Q: Which two proteins are we looking at, and where do they meet?
The target, the small FeS subunit of a bacterial nicotinate dehydrogenase: MKKQVRLVVNGHLWEGEVDVGTTLLDLLRDDMGLTGAKKGCDGGECGACTVLLNGQPVNSCLVLAVSLDGDIVETIEGLDDEESRIIKESYVATGAVQCGFCSPGMIIATKGLLNQNPNPTVEEIETAFVGHLCRCTGYARTVEAVQRAVRLLNEPKQN
The starting binder, a 63-residue minibinder: NEEEEEEEEDEELMQILARKLQRMREEGYSPAYIRRVYRRIYNRVPNPALRRRIKRLVDEFLQ

Here is the predicted structure of the unmutated complex.
């Protein structure tokens, strides 16, 4: 059974008929060629399938595409602005990037946190990652990466 | 013709974005949050006129 789906993906309208069992992850990877979101290990434990849905991080492998109607989806391929670059650089600089499989999901989650809270406390950072159990990089390095990114984003460019 | 098709697609996108904007406000998203999400959308739109329309939509709605 197929239903019409309309999404705004990385700033572009996408429309198509989609089987009712198709996940958002499948749609992104198979129909749009957006393969930065990865099919996760055994149920999304590493957050590899994480994308932004209406600015919030979600496990795209757990979202049915037909449940969406005009929703806004952003994948790692669409995060090329300066904030996103600073986040990515901060993950590298702190050593939070050790496995390329999990890092896109963590970067997406960081972007989602900063959408909600541009100056998060350590507790708020830790809370944002409770549901993201990526053990490749160590939890402490991820907190450091976010803190570095926030410091850089808050620095005056003209200093 | 191609101009009419592009205008129809642009109008569909604008309707979708306007509806979603309304739903995000009803769900309790702050104006600042919505602006951040929509800014990433219109910065990726290649047509400058459409980009300006989306930005205007957001600015007028969130006043």

A: The binder lays two helices against the target. Helix 1 faces the target's strand residues R6, V8 and L13, then I72 and D71. Helix 2 also covers I72, and reaches the target's helix residues E83, K111, L114 and N115. So the site has a greasy centre, I72 with V8 and L13 nearby, and a charged, polar rim. Structures and outcomes here are all computed, not measured, so every statement about binding is a prediction.

Q: Take R19 in helix 1, close to the target's R6, which has the same charge. What does the mutation R to Y at position 19 do?

A: The mutant is inferior by the score, so the starting design remains the incumbent. Removing a like charge might sound helpful, but the model finds no reliable placement for Y19, and the contacts don't explain the loss.

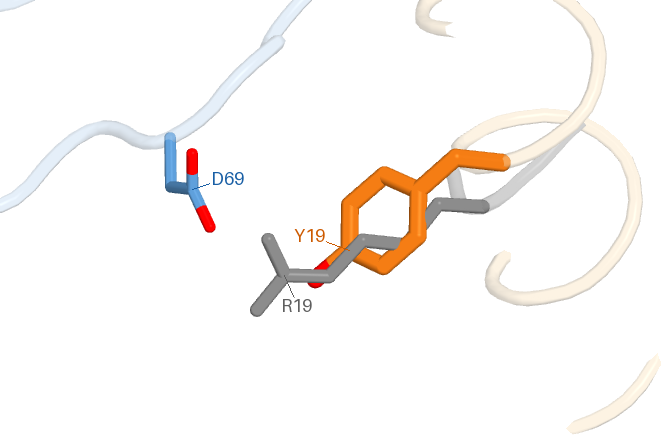
R19Y in helix 1, with the target's D69; the old side chain is gray, the new one orange and the target blue. Throughout, dashed lines are the polar contacts of just the one model drawn; the discussion ignores those that don't recur across predictions.

Q: I41 in helix 2 rests on the target's I72. What about I to Y at position 41?

A: This mutant is far less likely to bind, by the model, and is dropped. I41 makes a compact greasy contact with I72, while Y41 has no dependable position. Tyrosine is bulkier and carries a polar hydroxyl, so it probably suits this spot poorly.

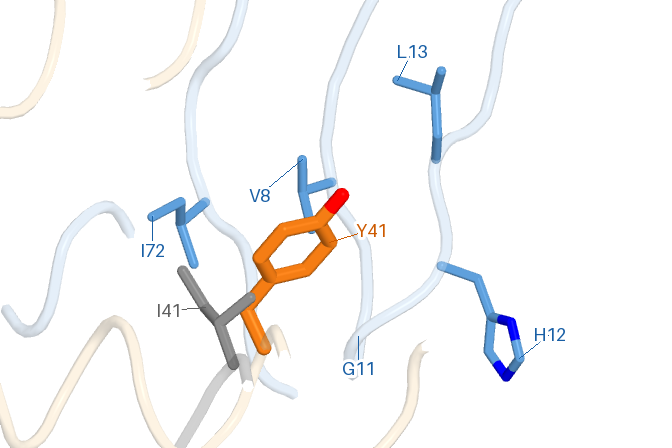
I41Y in helix 2, with the target's V8, G11, H12, L13 and I72.

Q: I16, in the middle of helix 1, touches the target's R6 and G70. Can it be swapped for its isomer, I to L at position 16?

A: By the score the mutant is far inferior, and I16 stays. The two side chains have the same atoms, arranged differently, yet L16 is not confidently placed. Shape may matter here, though the contacts alone don't show why.

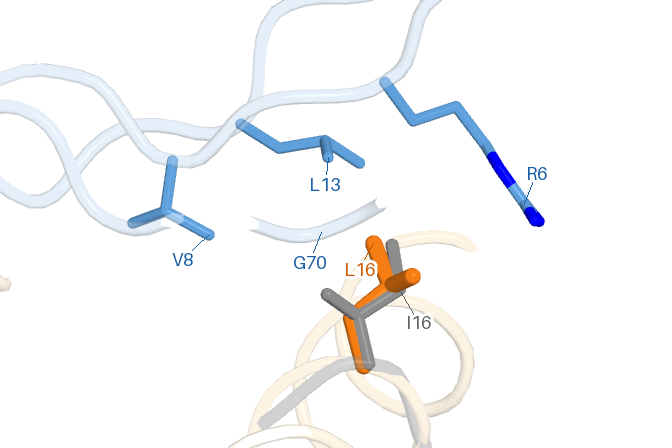
I16L in helix 1, with the target's R6, V8, L13 and G70.

Q: Now three mutations together: E to R at position 12, I to Y at position 16 and I to F at position 41. E12 pairs with the target's R6 and touches its L13, but sits near E15, a like charge.

A: The triple mutant is much less likely to bind, by the model, so the incumbent holds. None of the three new side chains settles confidently. Two greasy contacts and one charge change at once, so the loss can't be assigned to any one of them.

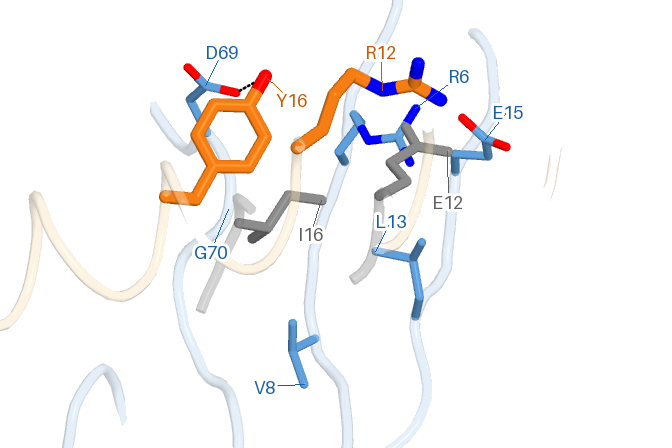
E12R and I16Y in helix 1, with the target's R6, V8, L13, E15, D69 and G70.

Q: Y29 lies in the loop between the helices, lightly touching the target's N54 and Q56. What does Y to W at position 29 do?

A: It gives an inferior mutant by the score, and Y29 is kept. The original contact is slight and W29 has no trustworthy position, so the contacts offer no clear reason.

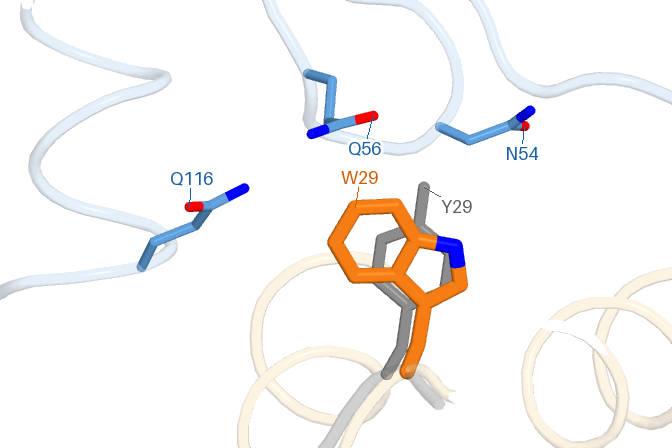
Y29W in the loop, with the target's N54, Q56 and Q116.

Q: Another triple: I to M at position 16, R to W at position 36 and I to M at position 41. R36, in helix 2, forms a salt bridge with the target's E83 and hydrogen-bonds to the backbone of its L114.

A: Far inferior, by the score; nothing is carried forward. The model can't place any of the three replacements with confidence. Tryptophan has no charge to offer E83, which may contribute, but the mutations were made together and their effects stay tangled.

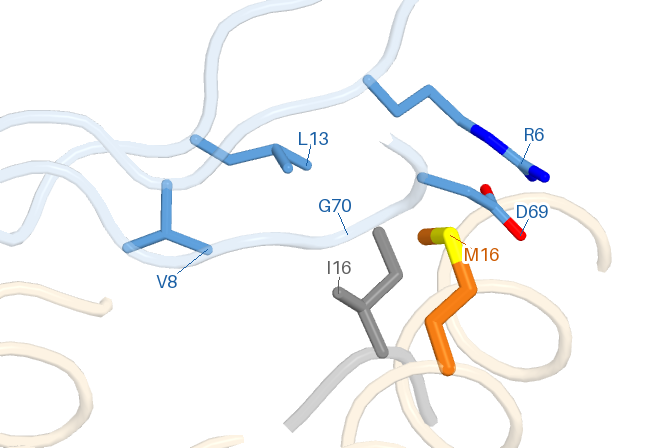
I16M in helix 1, with the target's R6, V8, L13, D69 and G70.

Q: Then R36 alone, with its charge preserved: R to K at position 36?

A: The mutant is less likely to bind, by the model, and R36 remains. Lysine could still face E83, but its position is uncertain. It has fewer hydrogen-bonding groups than arginine, so it may be less able to serve both E83 and the L114 backbone.

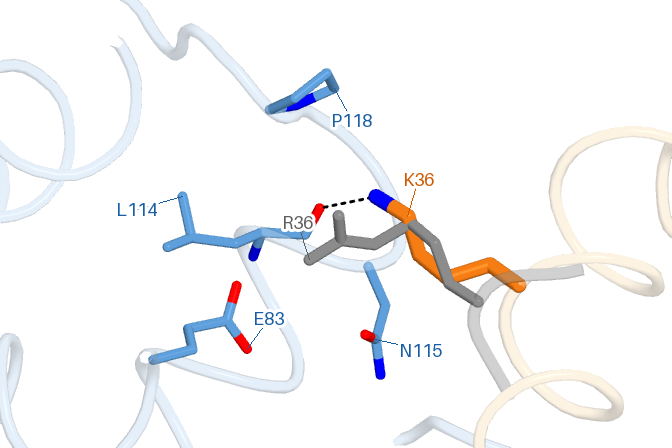
R36K in helix 2, with the target's E83, L114, N115 and P118.

Q: Y38 in helix 2 is another residue lying on the target's I72. What if it is stripped back, Y to G at position 38?

A: By the model, binding becomes far less likely, and the incumbent is unchanged. Glycine has no side chain with which to cover I72, and that lost cover is the likely cause.

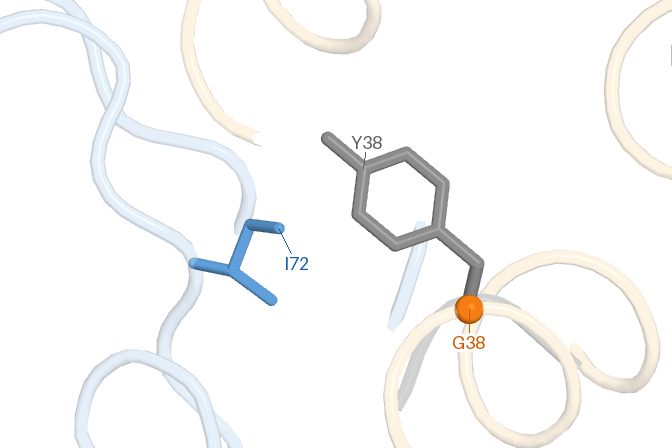
Y38G in helix 2, with the target's I72.

Q: R40, also in helix 2, has a salt bridge with the target's E74 and a hydrogen bond to N115, though it lies near K111, a like charge. What about R to K at position 40?

A: The score puts this mutant far below the incumbent, so R40 stays. K40 keeps the positive charge but finds no confident position. As at position 36, the likely reason is that arginine has more hydrogen-bonding groups to share between E74 and N115.

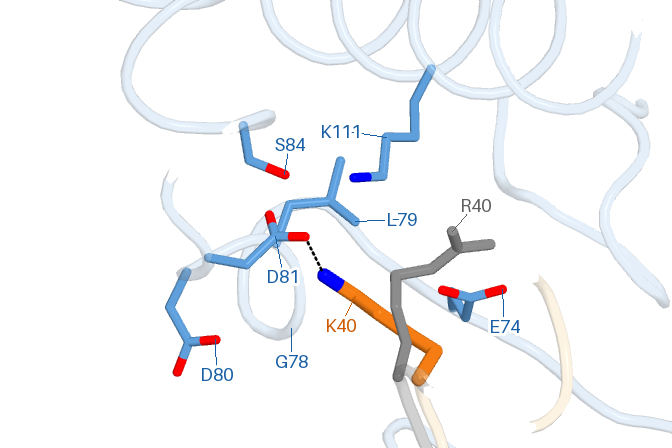
R40K in helix 2, with the target's E74, G78, L79, D80, D81, S84 and K111.

Q: A32, near the start of helix 2, has no steady contact with the target. What does A to Y at position 32 do?

A: The mutant is superior by the score and becomes the incumbent. Y32 hydrogen-bonds to the backbone of the target's L114 and lies against N115 and P118. Nearby, Y33 now reaches N54 and R36 touches L114, though R36 also comes close to K111's like charge. The likely gain is that a large aromatic residue with a hydroxyl fills a place alanine left empty.

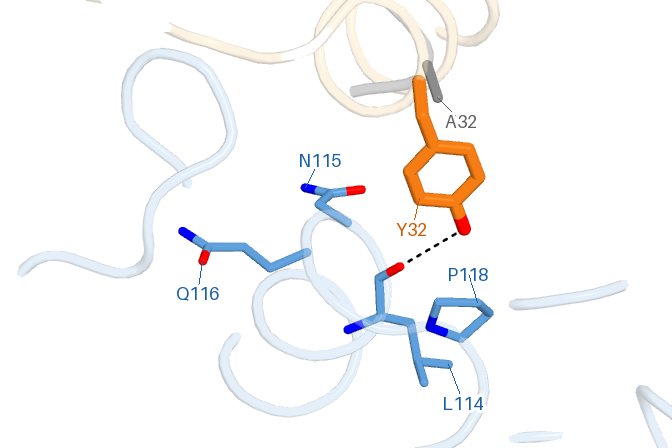
A32Y in helix 2, with the target's L114, N115, Q116 and P118.

Q: With Y32 in place, what about E to R at position 12, this time alone?

A: This one is more likely to bind, by the model, and R12 is carried forward. E12's salt bridge with the target's R6 and its contact with L13 are gone; R12 pairs with E15 instead. The swap turns a like-charge clash with E15 into an attraction, which probably outweighs the lost pair.

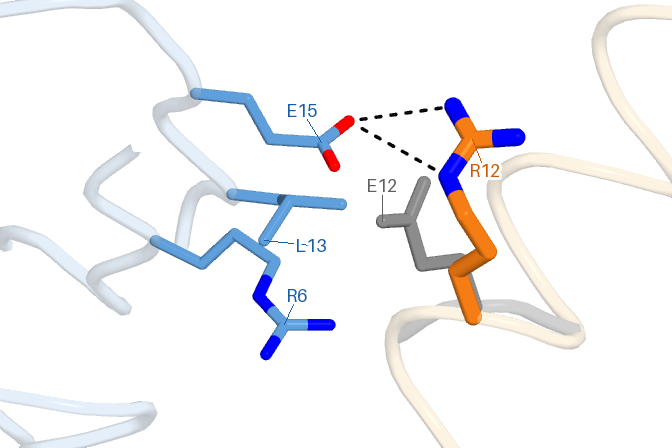
E12R in helix 1, with the target's R6, L13 and E15.

Q: The next mutant combines R to E at position 12, undoing that change, with K to L at position 20 and R to L at position 44. K20 touches the target's N54 and I72 and pairs with D71; R44 pairs with D80 and hydrogen-bonds to the backbone of N10 and G78.

A: It is inferior by the score, so the incumbent keeps R12, K20 and R44. E12 regains R6 but again faces E15. L20 still touches N54 and I72 without the D71 salt bridge, and L44 keeps only N10. Some greasy contacts appear elsewhere, but three charged partnerships are given up, a plausible cause that can't be divided among the mutations.

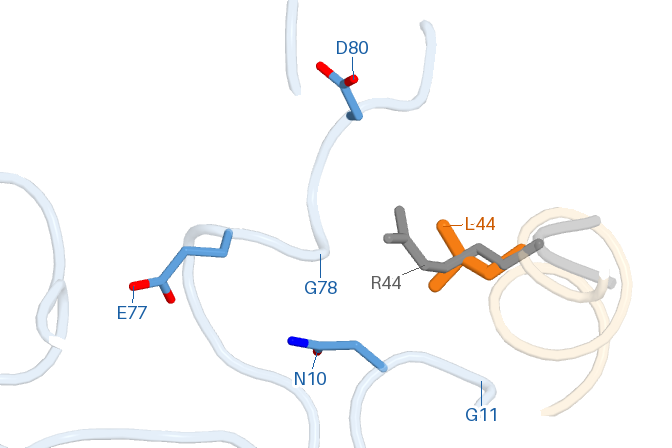
R44L in helix 2, with the target's N10, G11, E77, G78 and D80.

Q: What does position 20 do alone, first with an aromatic: K to F?

A: The mutant is far less likely to bind, by the model, and K20 stays. Phenylalanine is greasy enough for I72 but can't pair with D71, and the model has no confident place for it. The missing charge is the probable reason.

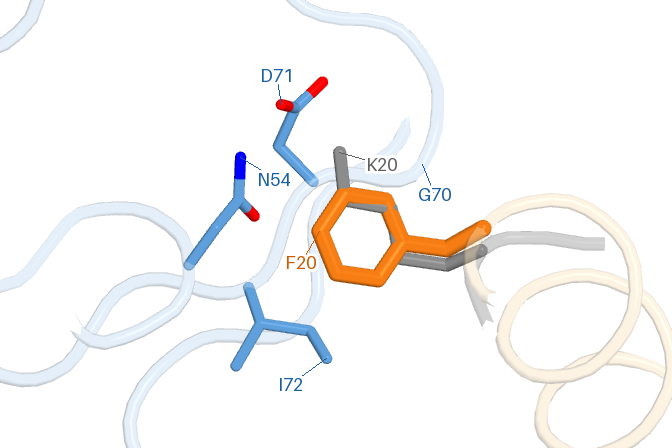
K20F in helix 1, with the target's N54, G70, D71 and I72.

Q: And with the charge reversed, K to E at position 20?

A: Again far inferior by the score, and again rejected. E20 would bring a negative charge towards the target's D71, where K20 brings a positive one. Repulsion is the likely trouble, though E20's own position is unsure.

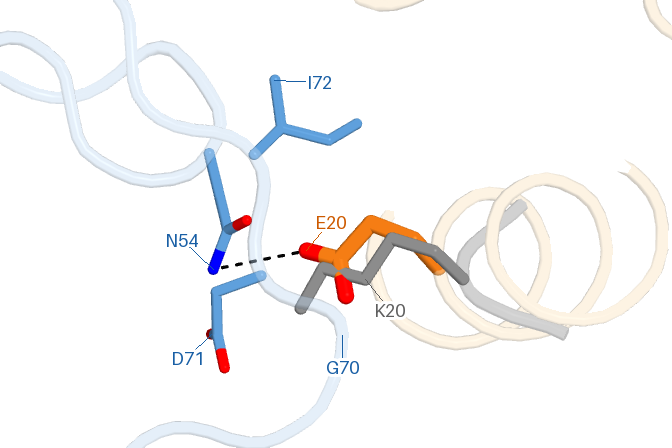
K20E in helix 1, with the target's N54, G70, D71 and I72.

Q: Back to I16, between the target's R6 and G70. What about a long charged residue, I to R at position 16?

A: The model rates this mutant much less likely to bind, so I16 is retained. R16 isn't placed reliably. It would set a positive charge near R6, which is also positive, and that is a reasonable suspect.

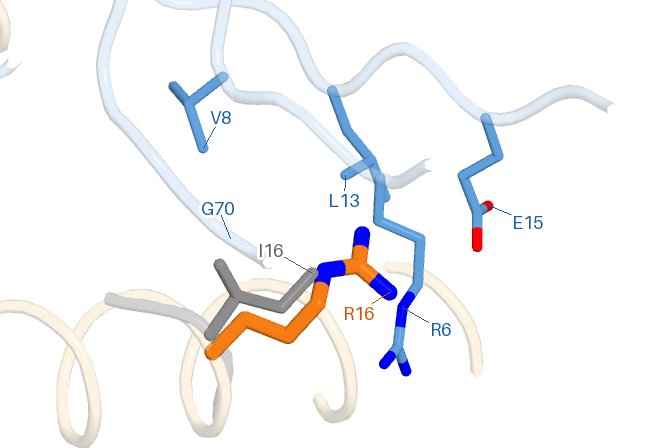
I16R in helix 1, laid onto the earlier design's pose, with the target's R6, V8, L13, E15 and G70.

Q: The binder's own L13, in helix 1, rests on the target's V8. What does a trim do, L to V at position 13?

A: By the score the mutant is far inferior, and the binder's L13 stays. V13 touches the target's L13 but no longer V8. Valine is shorter, so it may not reach; R19 also loses a salt bridge with the target's D69.

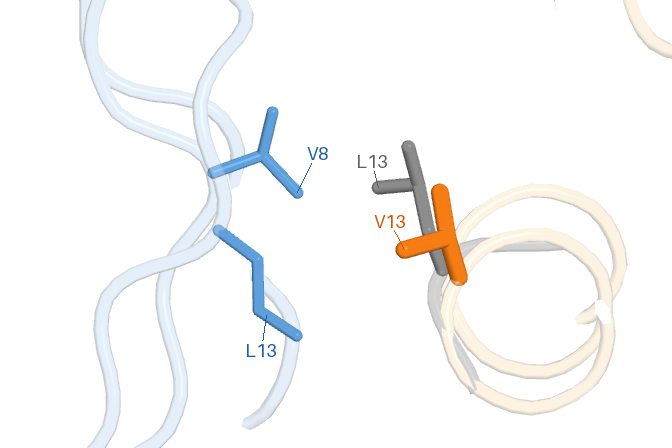
L13V in helix 1, with the target's V8 and L13.

Q: Three at once: L to M at position 13, Y to K at position 29 and I to V at position 41. The first and last are greasy contacts with V8 and I72; Y29 only grazes Q56.

A: The triple mutant is superior by the score and becomes the incumbent, with all three mutations carried forward. M13 holds V8 and adds the target's L13, V41 keeps I72, and K29 touches Q56 and Q116 only lightly. L17 now meets I72 and M24 meets N54, while R19's salt bridge with D69 is lost. Methionine's length may help it span both V8 and L13, but no single mutation can claim the gain.

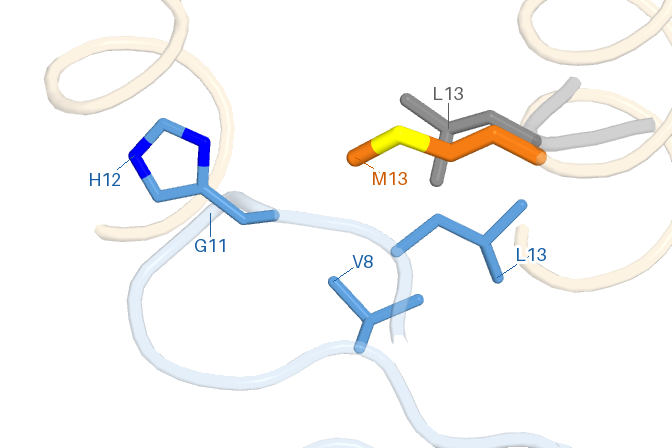
L13M in helix 1, with the target's V8, G11, H12 and L13.

Q: Another combination: L to F at position 17, R to Q at position 36 and V to S at position 37. L17 and V37 both lie on the target's I72, and R36 still pairs with E83.

A: This mutant is far less likely to bind, by the model, and the incumbent stands. None of the new side chains is placed with confidence. Glutamine lacks the charge for E83 and serine is small and polar beside I72; either could hurt, but they aren't tested apart.

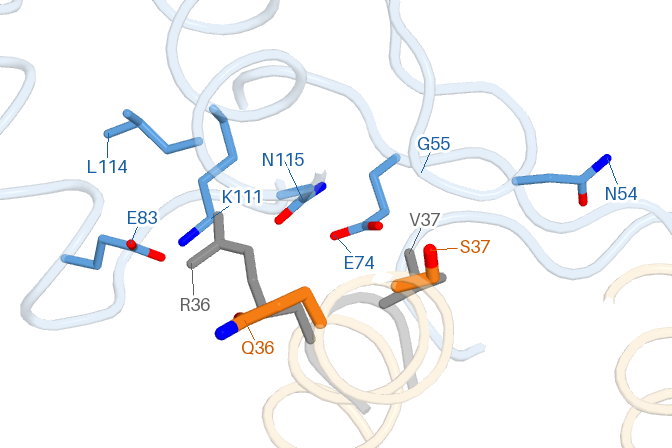
R36Q and V37S in helix 2, with the target's N54, G55, E74, E83, K111, L114 and N115.

Q: M13 now spans the target's V8 and L13. What about M to K at position 13?

A: The mutant is inferior by the score, and M13 remains. K13 gains a hydrogen bond to the backbone of the target's G11 and still touches L13, but loses V8; R40 also loses its hydrogen bond to N115. A charged side chain probably suits this greasy patch less well than methionine.

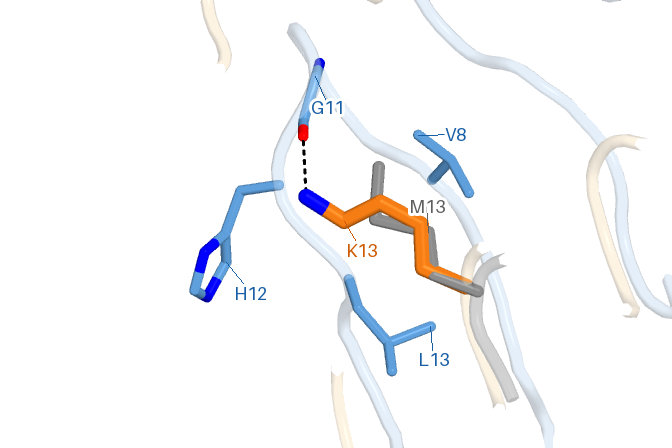
M13K in helix 1, with the target's V8, G11, H12 and L13.

Q: Which design is the best overall, and how does it compare with the start?

A: It is the incumbent carrying R12, M13, K29, Y32 and V41, far superior to the start by the score, with a confidently predicted interface.
Its sequence: NEEEEEEEEDERMMQILARKLQRMREEGKSPYYIRRVYRRVYNRVPNPALRRRIKRLVDEFLQ

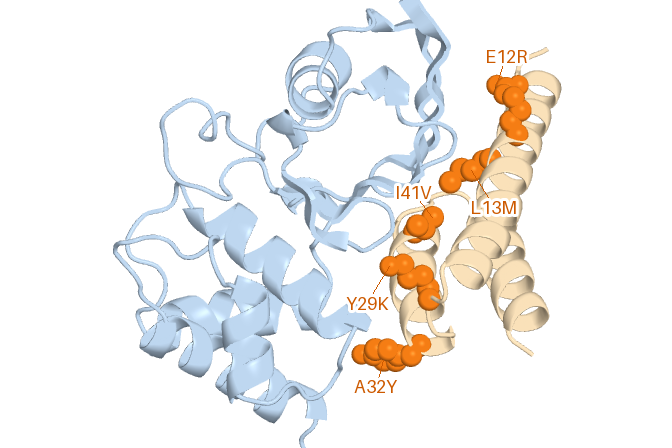
The whole final complex, target pale blue and binder pale orange, with the side chains that differ from the start as orange spheres.

Q: So what does this target want from a binder?

A: The predictions favor a greasy centre ringed by well-matched charges. Over I72, they favor L17, V37, Y38 and a modest aliphatic residue at 41. Isoleucine and valine both serve there, while tyrosine alone is far worse. Glycine at 38 is a poor choice, but other residues there are untried.

At 13, facing V8 and L13, a long uncharged side chain looks best: valine and lysine each lose V8 and rank lower, though methionine's gain came with two other mutations. At 16, keep isoleucine. Leucine and arginine each fail badly alone, and tyrosine and methionine appear only in losing combinations.

Around the rim, position 20 wants lysine for D71; phenylalanine and glutamate are both far worse. Positions 36 and 40 want arginine, since even lysine falls short. R44 pairs with D80, but its replacement was tested only in a group. Arginine at 12 answers E15, and tyrosine at 32 reaches L114, N115 and P118; each gained on its own.

Avoid negative charge near D71 or E15, and don't assume that matching charge is enough where arginine also makes hydrogen bonds. Positions 19 and 29 remain poorly explained: replacing R19 with tyrosine or Y29 with tryptophan lowers the ranking, for reasons the contacts don't reveal.